Designing a minibinder for a streptococcal DUF3805 protein

A glycine, lacking any side chain, leaves an open patch among the tyrosines on one helix of our target, a DUF3805 domain-containing protein from Streptococcus.

Here is the target: MQQIGKEGYGYLYVPDNWLPFTDLDGSDTYQYTREGYNIVTLYSYTKEDLAVEKIDQLAVKNAATSYYYGMESSNIYENLTASMSEVAGREAYQVYGTVKSDGKILCAWFFKTEKNDKVYLVSLEGDKETLNQVLPYIEGTWTATK

And here is our starting minibinder: MSEDDLDELVLRYYEKLAEEHGGPDDKELASFAAVFKHFFRQRRTSEALRAYKERSDSDDDDDSFEELLRRFLPRR

Predicted structure:
Amino acid sequence: MQQIGKEGYGYLYVPDNWLPFTDLDGSDTYQYTREGYNIVTLYSYTKEDLAVEKIDQLAVKNAATSYYYGMESSNIYENLTASMSEVAGREAYQVYGTVKSDGKILCAWFFKTEKNDKVYLVSLEGDKETLNQVLPYIEGTWTATK
Amino acid sequence: MSEDDLDELVLRYYEKLAEEHGGPDDKELASFAAVFKHFFRQRRTSEALRAYKERSDSDDDDDSFEELLRRFLPRR
């Protein structure tokens, strides 16, 4: 197991065979992958990014809703679902869908910490079997700091 | 998809939501745009990686292959 993450985006543990990759178009998205089409992503949004006066649960819900509409508008996914969940003991909004062409899954979690400084995103996409193996680490090991 | 294309998509979908649900206000537009656009940027990177992995037996395209890998490696 290795800890992955970046200051400002949070940290979590993944298996040692996951490798980093990055978007060369200047995106600050932080991503790791393994064999097959399996990707974990960490990201965060500040008050300034979201143009809000404070980071509260409404800001978290609105971020999750906006991501849901991104998935919907892409027409890639079926069985889109939004629900409540939990990440490292924190109330989270969960959005997921199944890729129409091959049955792979994208699941994303949006949540905040007690500092109320950011909306955090963790997403996991790939085949169901691999996601089930990694899911406990996402839910159990996420921290804002090392 | 270009940044201008993303901006247009954001406005189009935002207007659709406003018609169907009574609409979010201007503060909600900025929040919506930030997250909505990030989804598409994440998709672009993920699809590039998917295409690379599915071509696992790419023919003698060394320069293109090395350039593709640079998209997926940390800059440092």
């Amino acid at each position: 197991m290795q800890q992955i993450g970046k200051e400002g985006y949070g940290y979590l543990y993944v298996p040692d065979n996951w490798l980093p990759f990055t978007d060369l178009d200047g995106s600050d998205t932080y991503q790791y992958t393994r064999e097959g089409y399996n990707i974990v992503t960490l990201y965060s949004y500040t008050k300034e990014d979201l143009a809000v006066e404070k980071i509260d649960q409404l800001a978290v819900k609105n971020a999750a809703t906006s991501y849901y509409y991104g998935m919907e508008s892409s027409n890639i996914y079926e069985n889109l679902t939004a629900s409540m969940s939990e990440v490292a003991g924190r109330e989270a909004y969960q959005v997921y869908g199944t890729v129409k062409s091959d049955g792979k899954i994208l699941c994303a979690w949006f949540f905040k910490t007690e500092k109320n400084d950011k909306v955090y995103l963790v997403s996991l996409e790939g085949d169901k079997e691999t996601l089930n193996q990694v899911l406990p680490y996402i839910e159990g090991t996420w921290t804002a700091t090392k | 998809m270009s940044e201008d294309d993303l901006d247009e998509l954001v406005l189009r979908y935002y207007e659709k939501l406003a018609e169907e649900h009574g609409g979010p206000d201007d503060k909600e537009l900025a929040s919506f745009a930030a997250v909505f656009k990030h989804f598409f940027r994440q998709r672009r990177t993920s699809e590039a990686l998917r295409a690379y992995k599915e071509r696992s037996d790419s023919d003698d395209d060394d320069d293109s292959f090395e350039e593709l890998l640079r998209r997926f490696l940390p800059r440092r």

The binder's second helix lays Phe36, Phe39 and Phe40 around that glycine, target Gly70, then continues across the neighbouring sheet. Every structure and binding change we discuss is a computer prediction, not an observation. All substitutions are in the binder, each made on the running best.

1. We begin with F39Y, R41K and F65H. Binder Phe39 lies against target Tyr67, Gly70, Met71, Ser74 and Tyr77; the other two have no stable partner. Predicted affinity rises, and this mutant becomes the running best. Tyr39 keeps the packing and adds hydrogen bonds to target Ser74 and Tyr77, while Lys41 pairs with target Asp28. His65 stays out of contact. Either new interaction could help, but we cannot separate them.

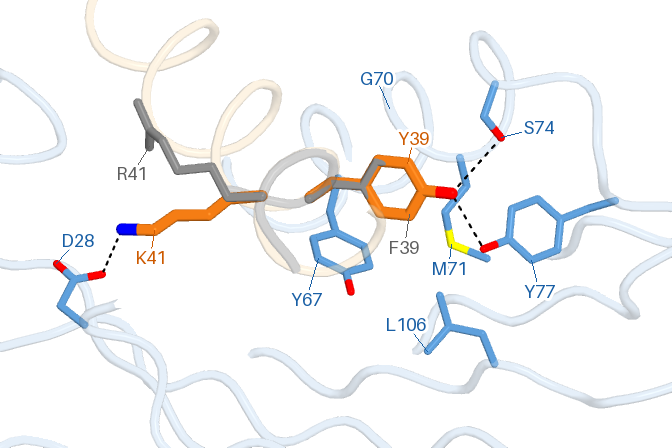
F39Y and R41K near target Asp28, Ser74 and Tyr77, with old side chains gray, new ones orange and target residues blue. These views use one predicted model apiece and draw its polar contacts as dashes; the text goes by what most predictions agree on, which may be fewer bonds.

2. F40E puts a carboxylate where a ring covers target Gly70 and Ser74. Predicted affinity falls steeply, and no reliable complex emerges. Probably this patch needs a nonpolar cover and cannot compensate a buried charge.

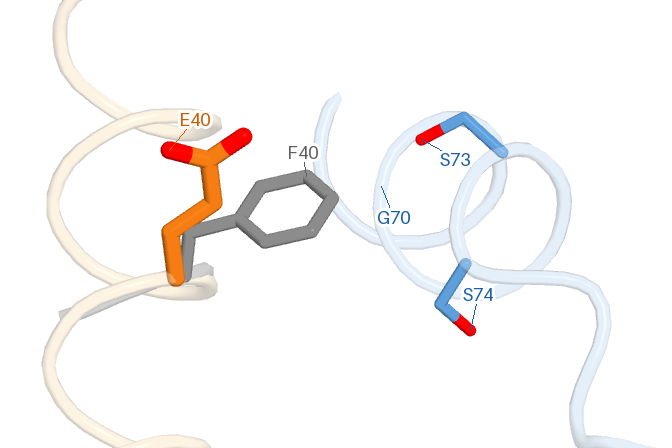
F40E beside target Gly70, Ser73 and Ser74.

3. R43Y replaces an arginine that touches target Ile76, hydrogen-bonds to Tyr77 and forms a salt bridge with Glu125. By the model, this mutant is far less likely to bind. Its placement is uncertain, but losing the charge that complements target Glu125 is a plausible cause.

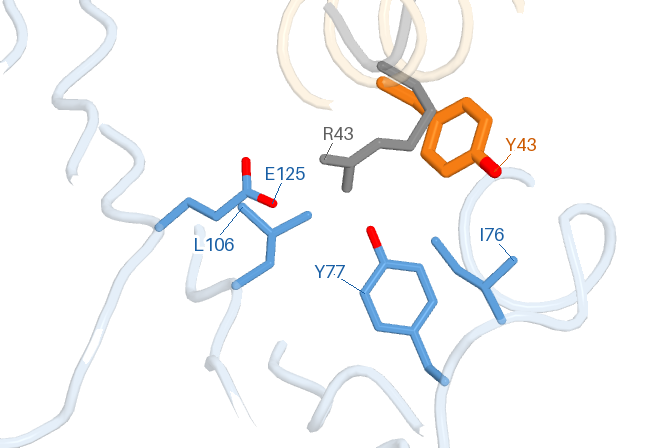
R43Y with target Ile76, Tyr77 and Glu125.

4. Now take Y39F, R43A and K53I. Tyr39 bonds to target Ser74 and Tyr77, Arg43 to Tyr77 and Glu125, and Lys53 to Thr33 and the Arg34 backbone. Predicted affinity drops sharply, leaving no trustworthy pose. None of the new side chains can hydrogen-bond, though losing Arg43 might be damaging enough alone.

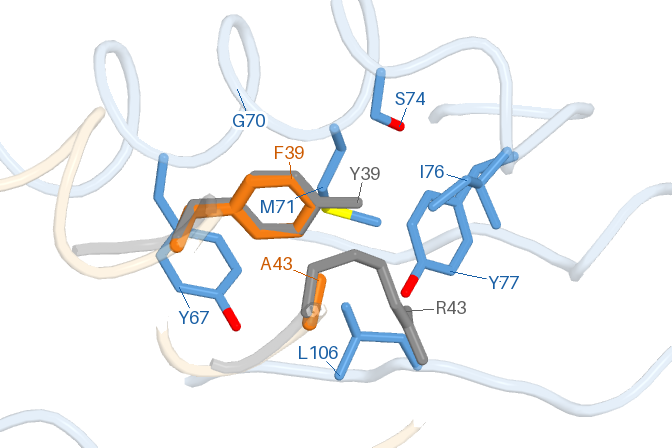
Y39F and R43A near target Ser74, Ile76 and Tyr77.

5. R71I removes salt bridges from the binder's third helix to target Asp23 and Asp25. Predicted affinity holds level, and we keep the running best. Ile71 rests on target Phe21 and Asp23, while binder Arg70 takes over the bridge to Asp25, which may compensate.

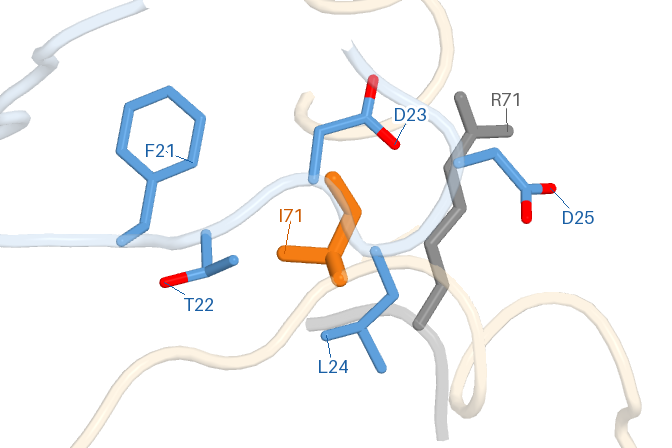
R71I beside target Phe21, Asp23 and Asp25.

6. Next come F32S, R71F and P74Y. Phe32 sits against target Ser66 and Tyr69, Arg71 pairs with those aspartates, and Pro74 grazes target Pro20. Predicted affinity falls. Ser32 hydrogen-bonds to target Ser66 but gives up the ring's packing, Phe71 finds no lasting partner, and Tyr74 remains peripheral. The lost packing and salt bridges probably outweigh the new bond.

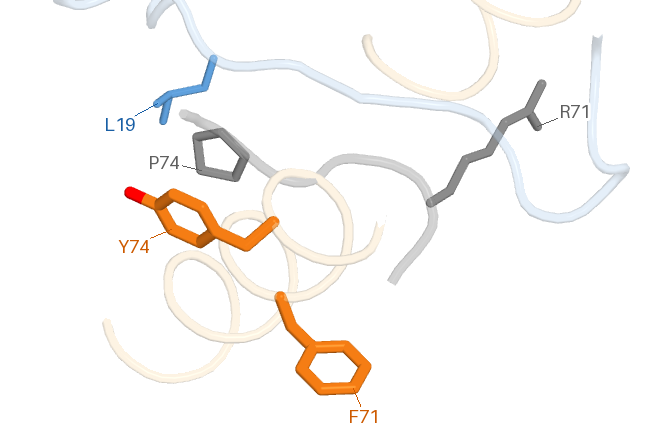
R71F and P74Y near target Leu19, with the old binder overlaid on the new pose.

7. Consider F32L, R43F and F72M. Phe32 contacts target Ser66 and Tyr69, Arg43 pairs with Glu125, and Phe72 meets target Phe21 and Asp23. Binding becomes much less likely, by the model, which cannot place the binder with confidence. Losing Arg43 is again a suspect, although two rings disappear with it.

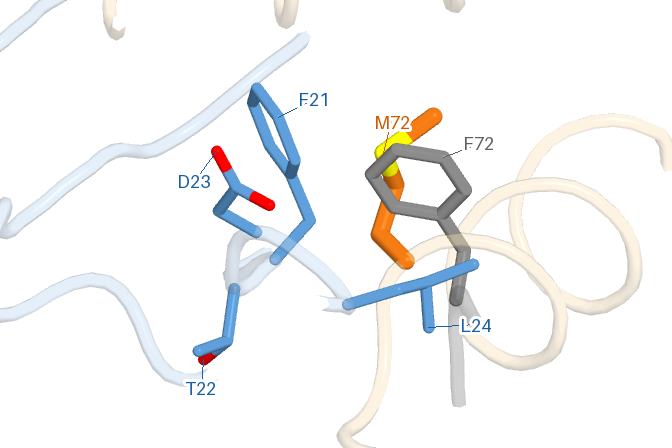
F72M beside target Phe21 and Asp23.

8. T45A trims a threonine that touches target Phe21 and hydrogen-bonds to Asp23. Predicted affinity is essentially unchanged, so Thr45 stays. Alanine still touches target Asp23, and binder Arg44 gains a salt bridge to target Asp25. The hydroxyl's bond seems dispensable, or readily offset.

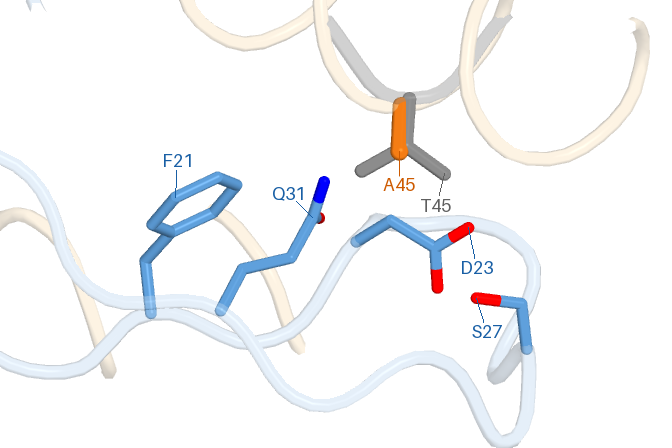
T45A with target Phe21, Asp23 and Gln31.

9. This mutant combines K27A, L49Y and P74M. Leu49 nestles against target Phe21, Thr33 and Ile39; the others only skim the surface. The model finds binding about as likely as before, and the running best stands. Tyr49 keeps that packing and bonds to target Thr33, while Met74 reaches Phe21. Binder Lys53 loses its hydrogen bonds, perhaps cancelling those gains.

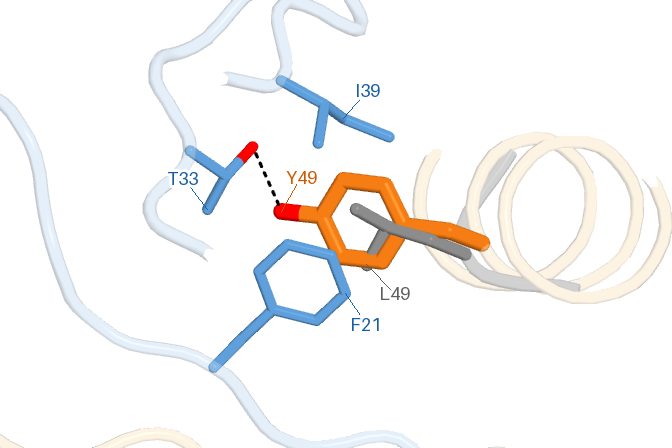
L49Y against target Phe21, Thr33 and Ile39.

10. F36W, F40L and E54L come together. The two phenylalanines flank target Gly70, and Glu54 bonds through its backbone to target Tyr37. We see a large fall in predicted affinity, with no dependable structure. A bulkier ring and a branched side chain may fit this shallow patch poorly, but no single substitution can be blamed.

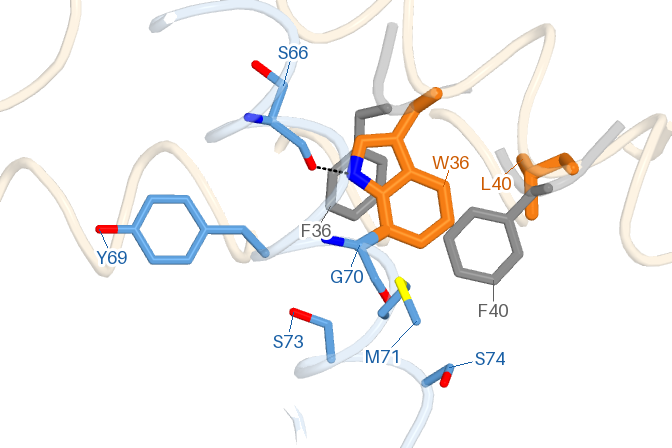
F36W and F40L around target Tyr69, Gly70 and Ser74.

11. H38Y enlarges a ring that lies against target Tyr43 and hydrogen-bonds to Tyr45. Predicted affinity hardly moves, and His38 is retained. Tyrosine keeps target Tyr43 and exchanges Tyr45 for contacts with Thr29 and Leu121, apparently an even trade.

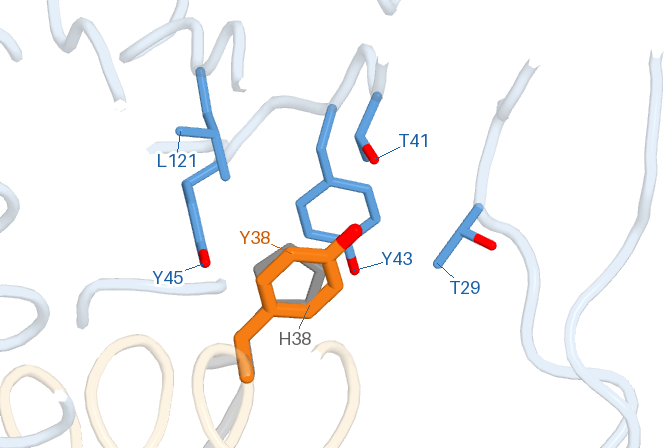
H38Y among target Thr29, Tyr43, Tyr45 and Leu121.

12. In the first helix, K16L replaces a lysine that touches target Tyr69 and pairs with Glu72. By the model, binding is about equally likely, so we keep lysine. Leucine makes no persistent contact, but binder Tyr13 picks up a hydrogen bond to target Glu72, possibly covering the loss.

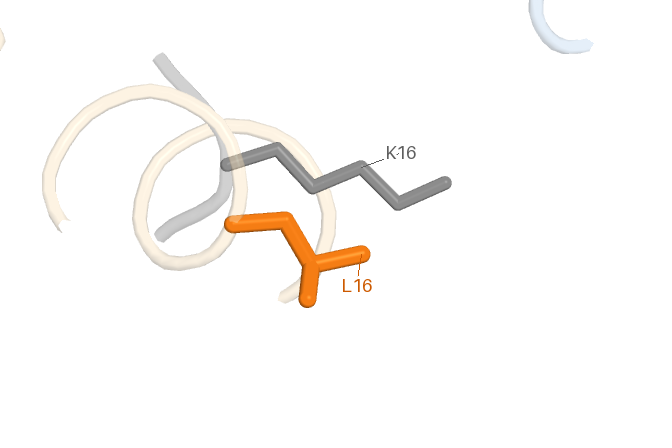
K16L, with the old binder overlaid on the new pose and no target residue close enough to draw.

13. R12K exchanges one positive side chain for another at a position with no stable target contact. Predicted affinity rises sharply, giving us a new running best. Lys12 has no partner either. Elsewhere, binder Ser46 gains packing against target Tyr37, and binder Val35 loses target Phe110. These small shifts do not explain so large a gain.

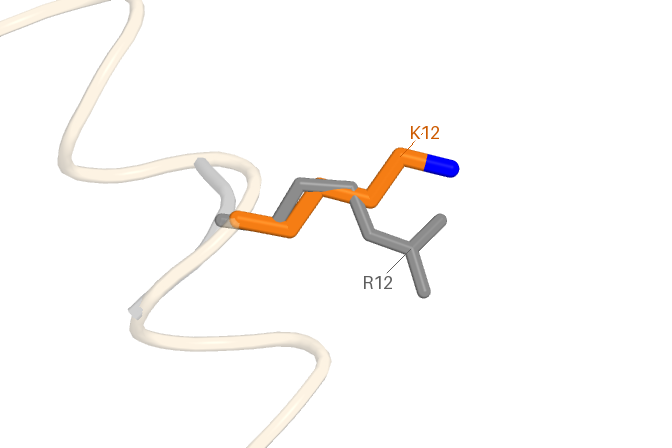
R12K, with no target residue near enough to show.

14. We turn to E20R, H38Q and L73R. His38 engages target Tyr43 and Tyr45, while Glu20 and Leu73 brush target Tyr69 and Thr22 respectively. The mutant is much less likely to bind, by the model. Gln38 touches target Tyr43 and Leu121 but loses Tyr45, and binder Ser46 parts from target Tyr37. Since H38Y sheds the Tyr45 bond harmlessly, the missing ring or the added positive charges are likelier causes.

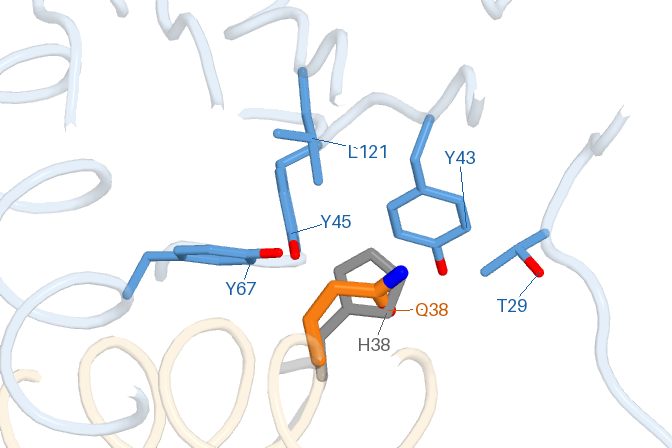
H38Q among target Tyr43, Tyr45 and Leu121.

15. Here we have F32Y, F40I and R71F. Phe32 meets target Ser66 and Tyr69, Phe40 covers Gly70 and Ser74, and Arg71 pairs with target Asp23. Predicted affinity plunges. Tyr32 shifts toward target Leu50, Asn62 and Ala63, Ile40 scarcely reaches the glycine patch, and Phe71 trades the salt bridge for contact with target Phe21. Uncovering the target's helix probably contributes.

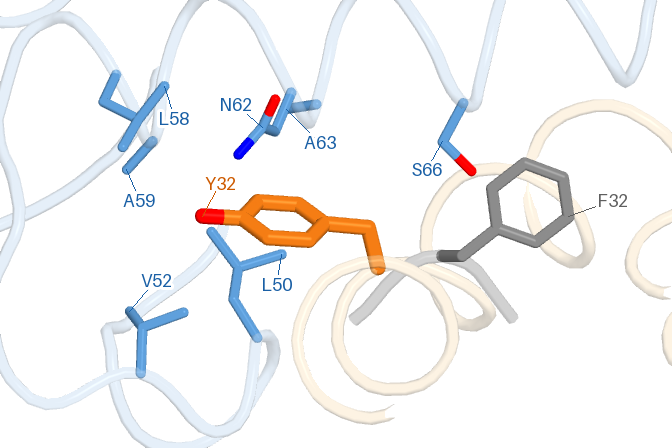
F32Y near target Leu50, Asn62, Ala63 and Ser66.

16. S46T adds a methyl group to a serine that sits against target Tyr37 and hydrogen-bonds to Glu125. The fall in predicted affinity is large. Threonine loses both partners and touches target Ile39 instead, suggesting that a branched side chain cannot aim its hydroxyl the same way here.

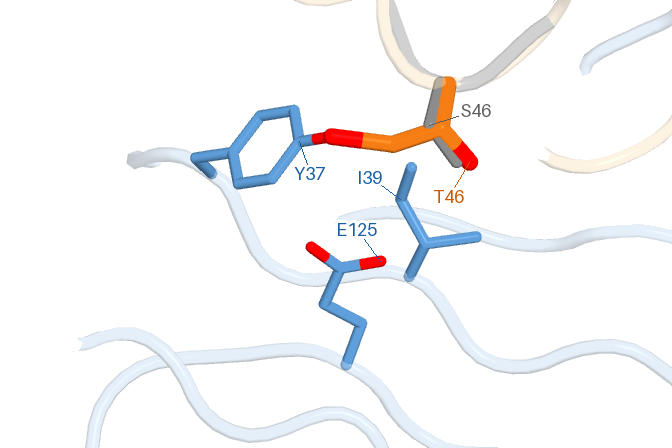
S46T with target Tyr37, Ile39 and Glu125.

17. Now picture Y13W, Y39H and S46T. Tyr13 lies along target Tyr69, Glu72 and Ser73, Tyr39 bonds to target Ser74 and Tyr77, and Ser46 to Glu125. Predicted affinity falls a long way. Trp13 keeps the same neighbours, His39 swaps target Ser74 for the Gly70 backbone, and Thr46 again moves to target Ile39. Binder Arg71 also disengages. S46T alone could account for the fall, so we cannot judge its companions.

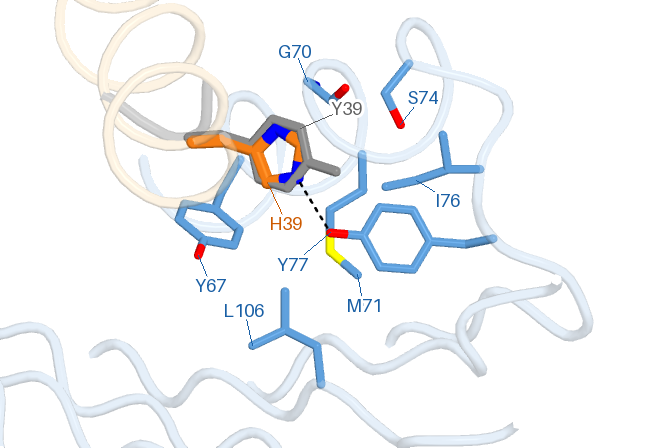
Y39H beside target Gly70, Ser74 and Tyr77.

Our best design overall is mutant 13, which carries R12K, F39Y, R41K and F65H and has a far higher predicted affinity than the start: MSEDDLDELVLKYYEKLAEEHGGPDDKELASFAAVFKHYFKQRRTSEALRAYKERSDSDDDDDSHEELLRRFLPRR

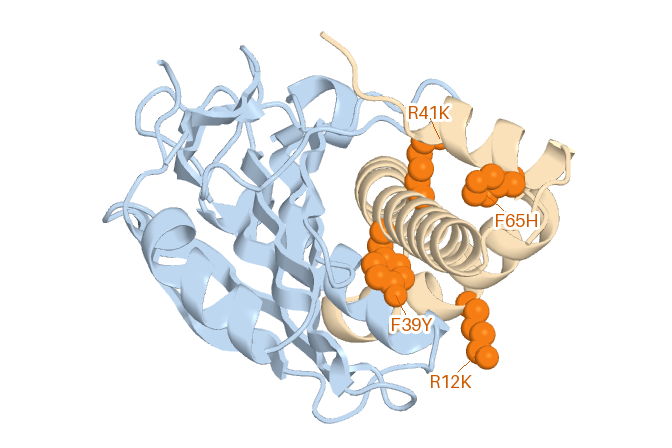
The final complex, with the target pale blue, the binder pale orange and side chains that differ from the start as orange spheres.

So what does this target want? The predictions favor flat aromatic side chains over the helix bearing Gly70: binder Phe32, Phe36, Tyr39 and Phe40, with the tyrosine's hydroxyl reaching target Ser74 and Tyr77. Of these, only position 40 is tested alone. They also favor a positive Arg43 and a small, unbranched Ser46 on the binder, both engaging target Glu125.

There is more modelled latitude elsewhere on the binder, which accepts leucine at 16, tyrosine at 38 or 49, alanine at 45 and isoleucine at 71. Lysine is favored at 12, for reasons the contacts leave open. What the predictions argue against most directly is a negative charge at binder position 40, giving up the arginine at 43, and a branched threonine at 46.